Mutating an antibody against a four helix bundle protein

The target, a four helix bundle protein from Okeania sp. KiyG1, possibly one domain of it: MRESEYAESRADFVHQLRIAIKEANETQYWLELLHQADYINKKGFKSINQDCIEVIKILIAIIKSTTKNNY

The starting antibody Fv, heavy and light variable domains: VH: EVQLVQSGAELKKPGESLKISCKASGYGSLHYFLVWVRQMPGEGLEWMGSILIANSIKRYSLSFEGRVTFSVDKSTTTAYLQWSSLKVSDSAIYYCARLRASKSLNIYFAPWGQGTLVTVSS VL: DIVMTQSPSSLSASVGDRVTITCRASQSISNYLNWYQQKPGKAPKVLIYAASSLQSGIPSRFSGSGSGSHFTLTISSLQPEDFATYYCQESYDAIDLTFGQGTKVEIK

Backbone model:
């Protein structure tokens, strides 16, 4: 049971993952503002932004795996 | 580049609790997934589950759910694997690894920590 | 659950040999397959992801092929540092990642 819970717990898990995607997108927005204000350098911005992109990709992969078991 | 550094070897008795750690050395972003992998003596690799460091969203494999706990101390950017009551069958090497994703959403593990040897004997 | 079965479980080979290791999935997993190398006393490291994509820093003598349910790892000319255990891993089911049981490559 890759999902550790019952069917309603699976829906909650997917909801938590969608919230995490939203949080990662918001983090990218704040990183852009800090970079534009010269608060962080270009190298630091690029590194953190790439990490956020990767997290979003992984969350999408997990959501796809979780939801396809419902079909 | 960033390395995963794991806590040192542990020698424990059955029934004792244990918490082992994994931390990215160098600068630390909270934006990564970490996985835990067990390797029992002379055996292959078993994925135990994943945790997103930034918000502690976690998923246990079926084999390990209820047997271990993943946690994160965000103030030190350190992930933990813990047991409330160790058994002799928990004796193994425990690796952490970073979960990576390709452009096409293939996921894989790189880099890996050096491993933590846990020995549980009476 | 997806079961990953490697063959052979072990093999003996000489430096310079061409070595082929196979991995079979119990269902189609498209190209969601990774290969790892583990030397004794060391952590595993990824060689290949997405069935055939070579990880940065891995020598070109390593190659992966296959799709669906049958995959191969090939070492075109075995080197002394290649004696290790090799694991396949599916990543098709991102919430239940499964390793094969391993293939040990030994010196003849």
């Amino acid at each position: 049971m890759r999902e550790s819970e019952y069917a309603e717990s699976r829906a909650d898990f997917v909801h938590q993952l969608r919230i995490a995607i939203k949080e990662a997108n918001e983090t990218q927005y704040w990183l852009e503002l800090l970079h534009q204000a010269d608060y962080i350098n270009k190298k630091g911005f690029k590194s953190i932004n790439q990490d956020c992109i990767e997290v979003i990709k992984i969350l999408i992969a997990i959501i796809k795996s979780t939801t396809k078991n419902n079909y | 580049e960033v390395q995963l550094v794991q806590s040192g070897a542990e020698l424990k008795k059955p029934g004792e609790s244990l918490k082992i750690s994994c931390k990215a050395s160098g600068y630390g972003s909270l934006h990564y997934f970490l996985v835990w992998v067990r390797q029992m003596p002379g055996e292959g690799l078993e994925w135990m589950g994943s945790i997103l460091i930034a918000n502690s969203i976690k998923r246990y494999s079926l084999s390990f759910e209820g047997r271990v706990t993943f946690s994160v101390d965000k103030s030190t950017t350190t992930a933990y694997l813990q047991w409330s009551s160790l058994k002799v069958s928990d004796s193994a090497i425990y690796y952490c690894a970073r979960l990576r994703a390709s452009k096409s959403l293939n996921i894989y593990f790189a880099p890996w920590g050096q491993g933590t040897l846990v020995t549980v004997s009476s | 659950d997806i079961v990953m079965t490697q063959s052979p479980s072990s093999l003996s080979a000489s430096v310079g040999d061409r070595v082929t290791i196979t991995c079979r999935a119990s269902q189609s997993i498209s190209n969601y397959l990774n290969w790892y190398q583990q030397k004794p006393g060391k952590a595993p490291k990824v060689l290949i992801y997405a069935a055939s994509s070579l990880q940065s820093g891995i020598p070109s003598r390593f190659s992966g092929s296959g799709s669906g349910s049958h995959f191969t790892l090939t070492i075109s000319s075995l080197q002394p540092e290649d004696f290790a255990t090799y694991y396949c891993q599916e990543s098709y089911d991102a919430i239940d990642l499964t390793f094969g049981q391993g293939t040990k490559v030994e010196i003849k």

The site is helical, with hydrophobic residues such as F13, V55, I58 and I62 alongside the charged D51, E54 and K57. Antibody residues are marked heavy or light, and unmarked residues are the target's. Numbering is sequential along each chain. All structures and effects here come from computation, and none has been measured. Each mutant is compared with the parent sequence, the best design up to that point.

What does heavy F33T do in CDR-H1?

Result: Predicted affinity is far lower. The parent's ring packs against I58, L59 and I62, while the mutant has no reliable pose. Threonine is probably too small and polar to cover this hydrophobic patch.

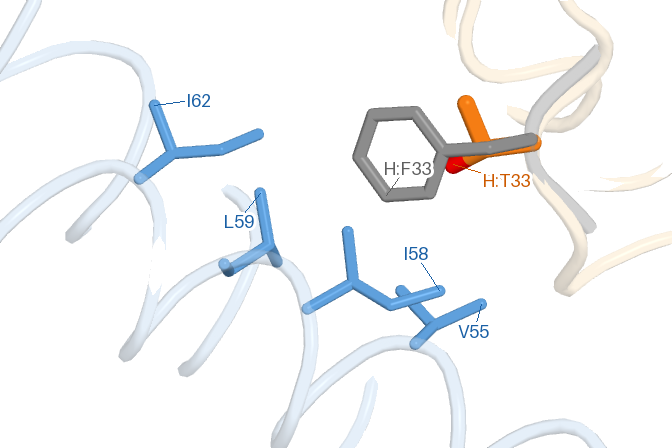
Heavy F33T on the parent's pose near I58, L59 and I62, with the old side chain gray, the new one orange and target residues blue. Dashes in these pictures mark polar contacts in a single prediction; the text follows the consensus of the predictions, so the two can differ.

How does heavy S29V+I57V compare?

Result: It scores below the parent. Heavy S29 hydrogen-bonds to D51, and heavy I57 rests against Q16, L17 and A20. Valine removes the hydroxyl from one and shortens the other, but the mutant's pose is uncertain and either could be responsible.

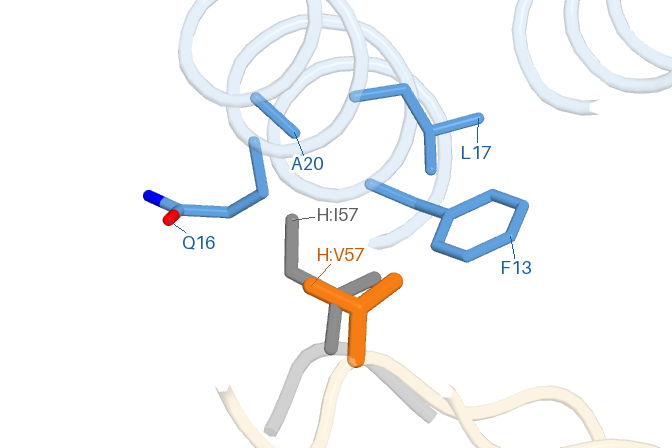
Heavy I57V near F13, Q16, L17 and A20.

What about heavy S29V alone?

Result: It is predicted to weaken binding, so the previous loss need not involve heavy I57V. The pose is again unreliable, but valine cannot donate a side-chain hydrogen bond to D51, which is the likely cost.

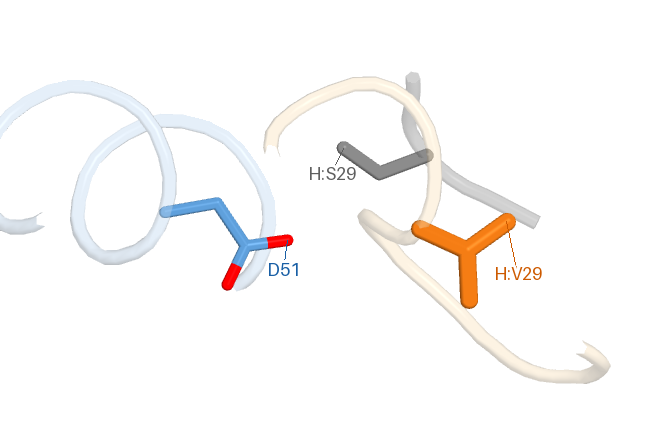
Heavy S29V on the parent's pose near D51.

What follows from heavy G28I+L52Y?

Result: The modelled interface improves, and this becomes the parent sequence. Heavy position 28 makes no consistent target contact as either residue. In CDR-H2, heavy Y52 keeps leucine's contact with V55 and also reaches A20. The larger ring may fill space between the helices, though neither mutation is tested alone.

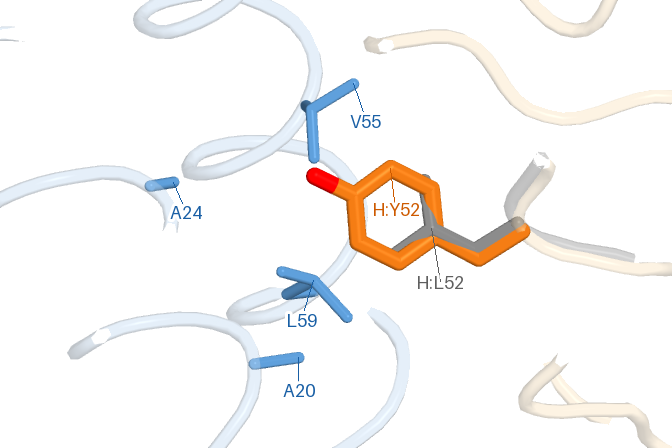
Heavy L52Y near A20, A24, V55 and L59.

How does CDR-H3 respond to heavy R100M+L105P?

Result: The mutant scores far below the parent and cannot be placed with confidence. Heavy R100 forms a salt bridge with E54, which neutral methionine cannot. Heavy L105 lies against K57, and proline there may distort the loop. Their shares of the loss are unknown.

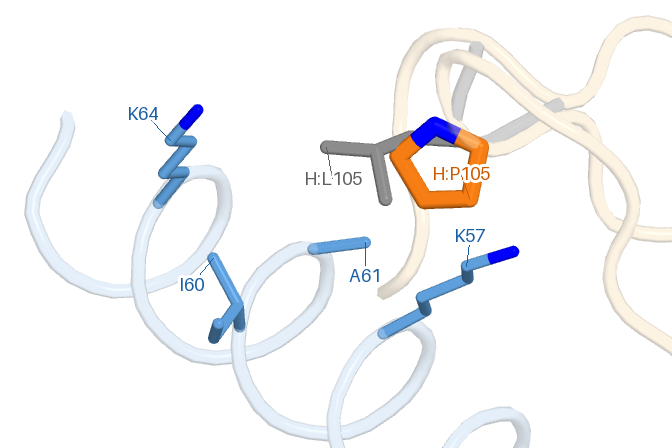
Heavy L105P near K57, I60, A61 and K64.

What is the effect of heavy R100Q+A101S?

Result: Predicted affinity is lower. Heavy Q100 gives up the salt bridge with E54 and only grazes I58. Heavy S101 still meets K57 and I58 but lacks alanine's backbone hydrogen bond to E54, and heavy R98 loses its bridge to E54 too. Losing hold of that glutamate plausibly outweighs new contacts elsewhere.

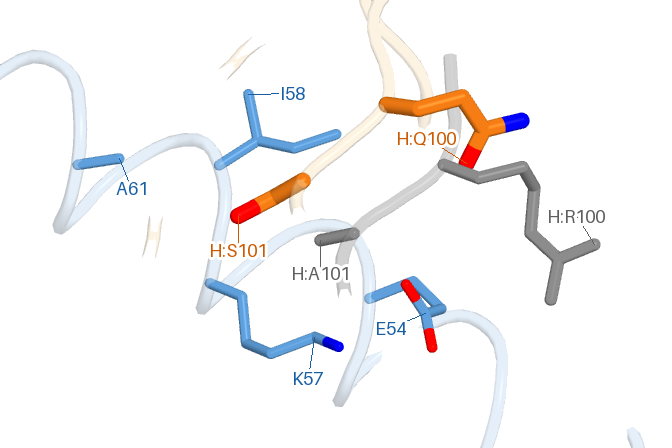
Heavy R100Q+A101S near E54, K57, I58 and A61.

What happens with heavy L99N and light I95Q together?

Result: The modelled interface deteriorates sharply, leaving no dependable pose. Heavy L99 sits against I58, and light I95 in CDR-L3 starts out against I62 and S65. Polar amides may be costly to bury on this largely nonpolar surface, but the pair does not show which matters more.

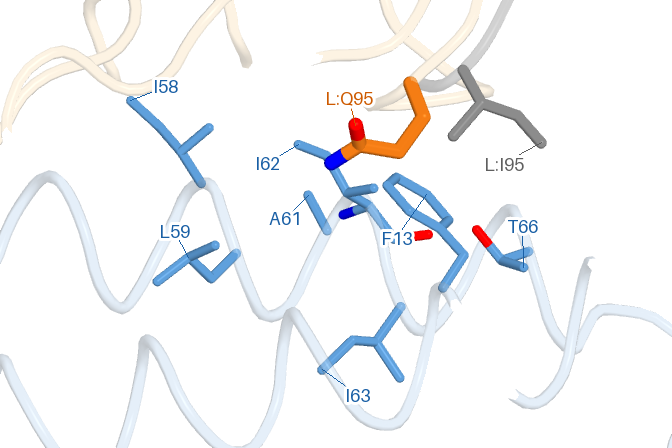
Light I95Q on the parent's pose near F13, I58, I62 and T66.

How does heavy H31F fare?

Result: It is predicted to strengthen binding and is carried forward. Phenylalanine keeps histidine's contacts with T27, D51 and C52 and adds V55, although the light chain loses some packing on A61 and S65. A slightly larger, nonpolar ring appears to fit this spot better.

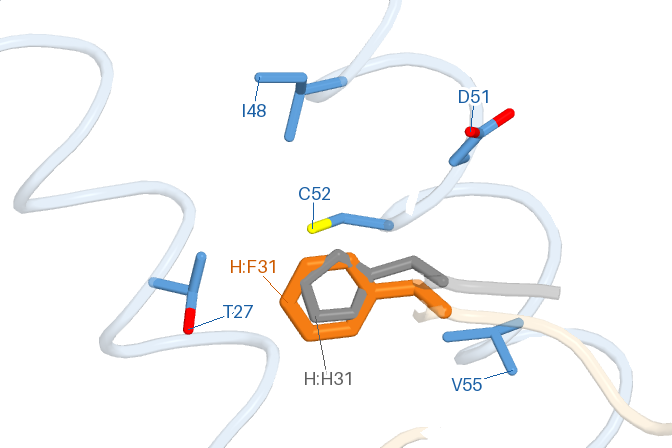
Heavy H31F near T27, I48, D51, C52 and V55.

What does heavy S102T change?

Result: The mutant scores about level with the parent. Serine and threonine both merely brush K57, so the added methyl group seems to have little to pack against.

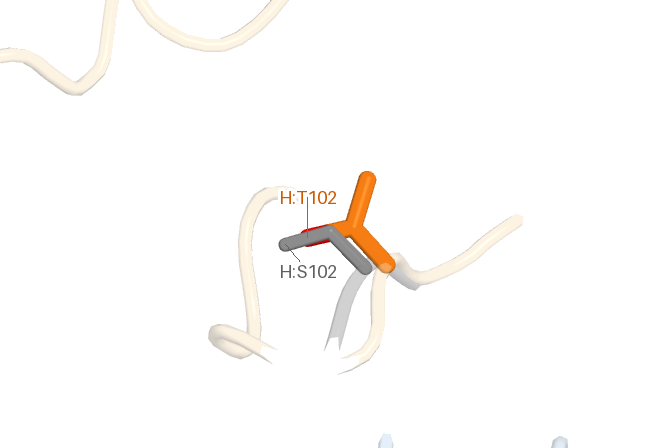
Heavy S102T, with no target residue close enough to draw.

What is the outcome of heavy L99T?

Result: Predicted affinity is about the same. Threonine still packs against I58, so the full bulk of leucine seems unnecessary. Elsewhere the light chain regains packing on A61 and S65, while heavy N55 and heavy R59 lose hydrogen bonds to E23 and S9.

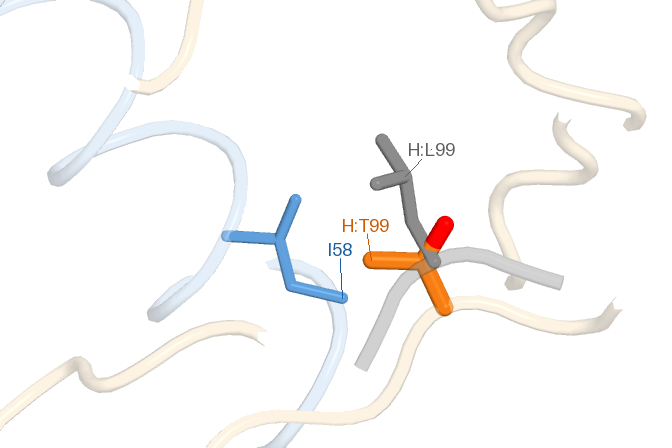
Heavy L99T near I58.

And heavy L99F?

Result: The modelled interface is essentially unchanged in quality. The ring touches I62 as well as I58, yet the added contact brings no clear gain. The position evidently accepts a range of sizes.

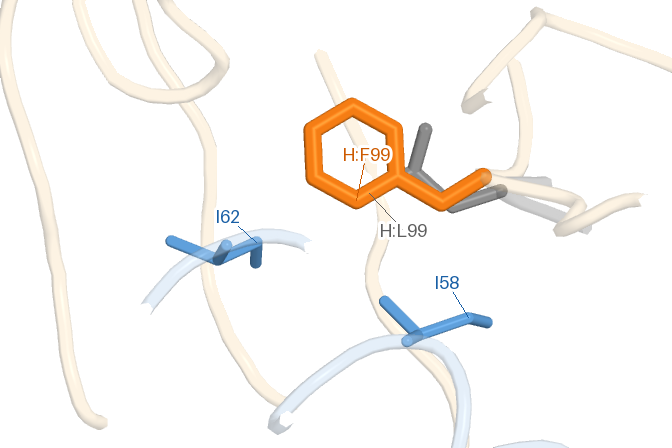
Heavy L99F near I58 and I62.

How does light Y92H compare?

Result: It scores about even with the parent. Tyrosine's packing on K68 gives way to a backbone hydrogen bond with S65, and light D93 loses a salt bridge with R10. These changes may offset each other, or each may matter little.

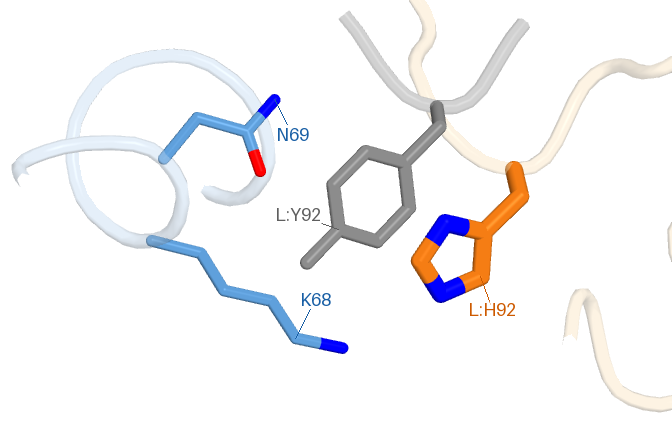
Light Y92H near K68 and N69.

What comes of heavy I57L+A101L?

Result: The pair is predicted to weaken binding. Heavy L57 keeps isoleucine's contacts with F13, Q16 and L17. Heavy L101 adds packing and a backbone hydrogen bond at E54, but the pose shifts and hydrogen bonds to E23 and S9 disappear. Extra bulk at heavy position 101 may nudge the antibody aside, though neither mutation is isolated.

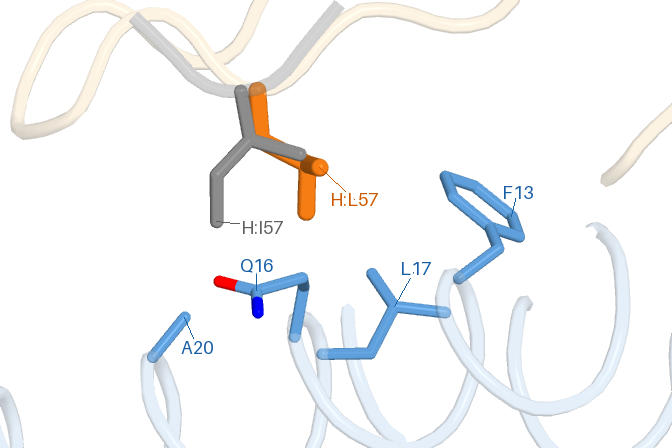
Heavy I57L near F13, Q16, L17 and A20.

What does heavy L105N do?

Result: Predicted affinity hardly moves. Leucine packs against K57 and A61, whereas asparagine only skims them, so this packing seems to contribute little. The earlier loss with heavy R100M+L105P therefore more likely reflects the missing charge or proline's backbone constraint.

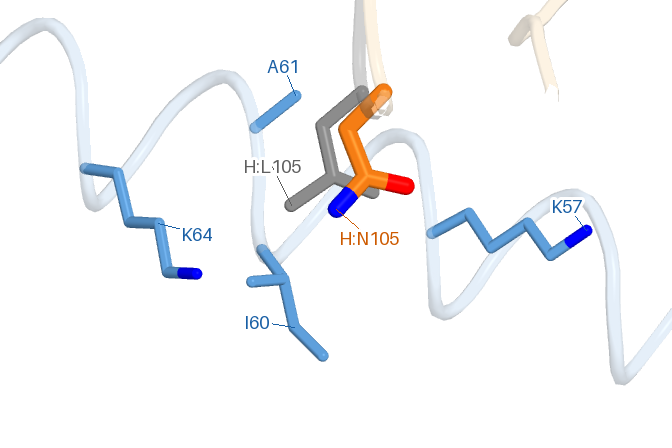
Heavy L105N near K57, I60, A61 and K64.

How does light Y32R+D93N fare?

Result: The modelled interface holds about steady. In CDR-L1, light Y32 just grazes K68, and arginine finds no lasting partner. Light N93 gives up aspartate's salt bridge with R10 and hydrogen bond to N69. Those bonds may be worth little, as is common where water competes for them.

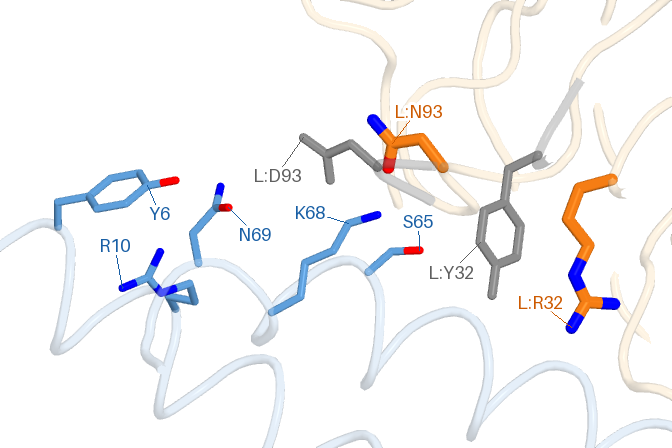
Light Y32R+D93N near R10, S65, K68 and N69.

What is the effect of heavy L99P?

Result: The mutant scores below the parent. Proline makes only glancing contact with E54 and I58. Since threonine and phenylalanine are tolerated, the likely trouble is reduced packing or a constrained backbone between heavy R98 and heavy R100, both salt-bridge formers.

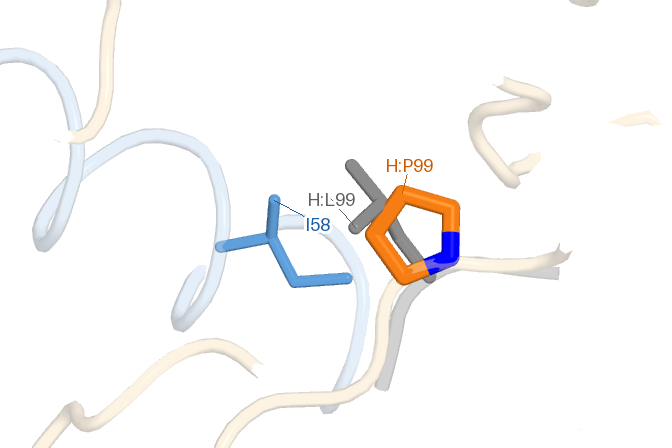
Heavy L99P near I58.

What happens with heavy K103D and light I95L together?

Result: Predicted affinity is higher, and this becomes the parent sequence. Heavy K103 has no stable target contact, whereas aspartate forms a salt bridge with K57. Light L95 keeps F13 and T66 and exchanges R10 for I62 and S65, while heavy F31 loses its contact with V55. The matched charge and the rearranged packing could each contribute.

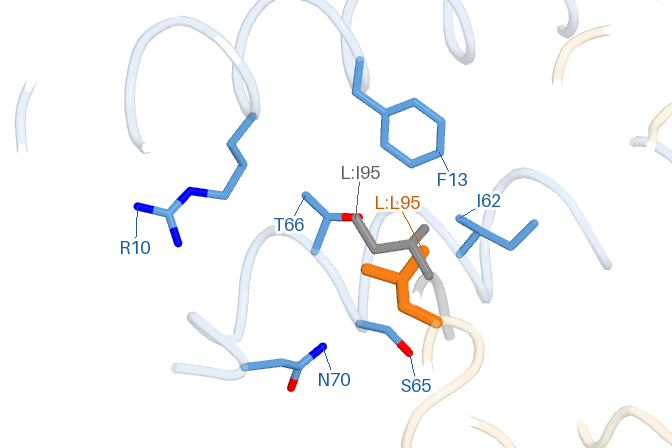
Light I95L near R10, F13, I62, S65 and T66.

How does heavy Y32F+I107L compare?

Result: It scores about the same as the parent. Heavy position 32 only brushes V55, with or without the hydroxyl. Heavy L107 packs more fully against I58 and A61, but light L95 loses F13 and I62, which may cancel any benefit.

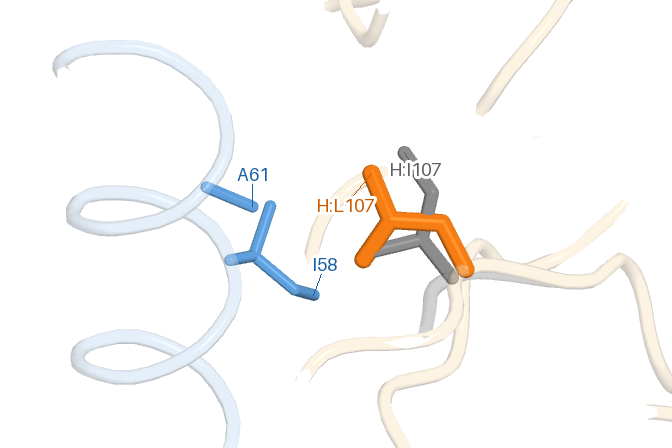
Heavy I107L near I58 and A61.

The best design carries heavy G28I+H31F+L52Y+K103D and light I95L. It scores far above the start, and its predicted interface is moderately confident.

Its sequence is: VH: EVQLVQSGAELKKPGESLKISCKASGYISLFYFLVWVRQMPGEGLEWMGSIYIANSIKRYSLSFEGRVTFSVDKSTTTAYLQWSSLKVSDSAIYYCARLRASDSLNIYFAPWGQGTLVTVSS VL: DIVMTQSPSSLSASVGDRVTITCRASQSISNYLNWYQQKPGKAPKVLIYAASSLQSGIPSRFSGSGSGSHFTLTISSLQPEDFATYYCQESYDALDLTFGQGTKVEIK

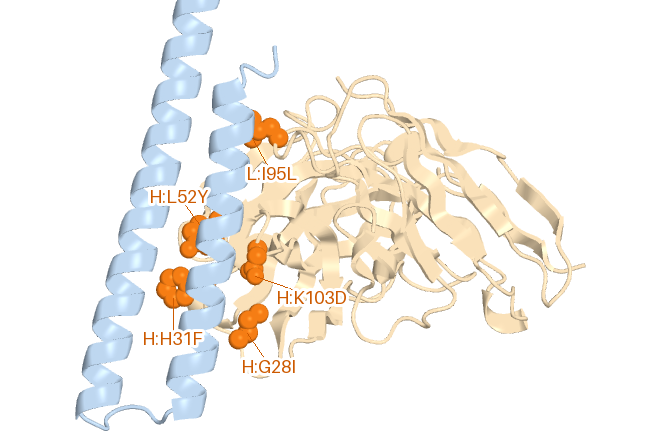
The final complex, with the target pale blue, the antibody pale orange and side chains that differ from the start as orange spheres.

For this target, the predictions favor large nonpolar side chains over the hydrophobic core of the site: heavy F33 on V55, I58, L59 and I62, and heavy F31 on T27, I48 and C52. Heavy Y52 on A20 and V55 and light L95 on F13 and I62 fit the pattern, though each arrives with another mutation. They also favor complementary polar groups: the heavy S29 hydroxyl at D51, heavy R98 and heavy R100 at the acidic D51 and E54 patch, and probably heavy D103 opposite K57.

Heavy positions 99, 102 and 105 and light positions 92 and 93 allow some variation. The predictions argue against a small polar residue at heavy 33, valine at heavy 29 and proline at heavy 99. On the weaker evidence of paired mutations, they also discourage neutralizing heavy R100, enlarging heavy A101, and putting polar amides at heavy 99 and light 95 together.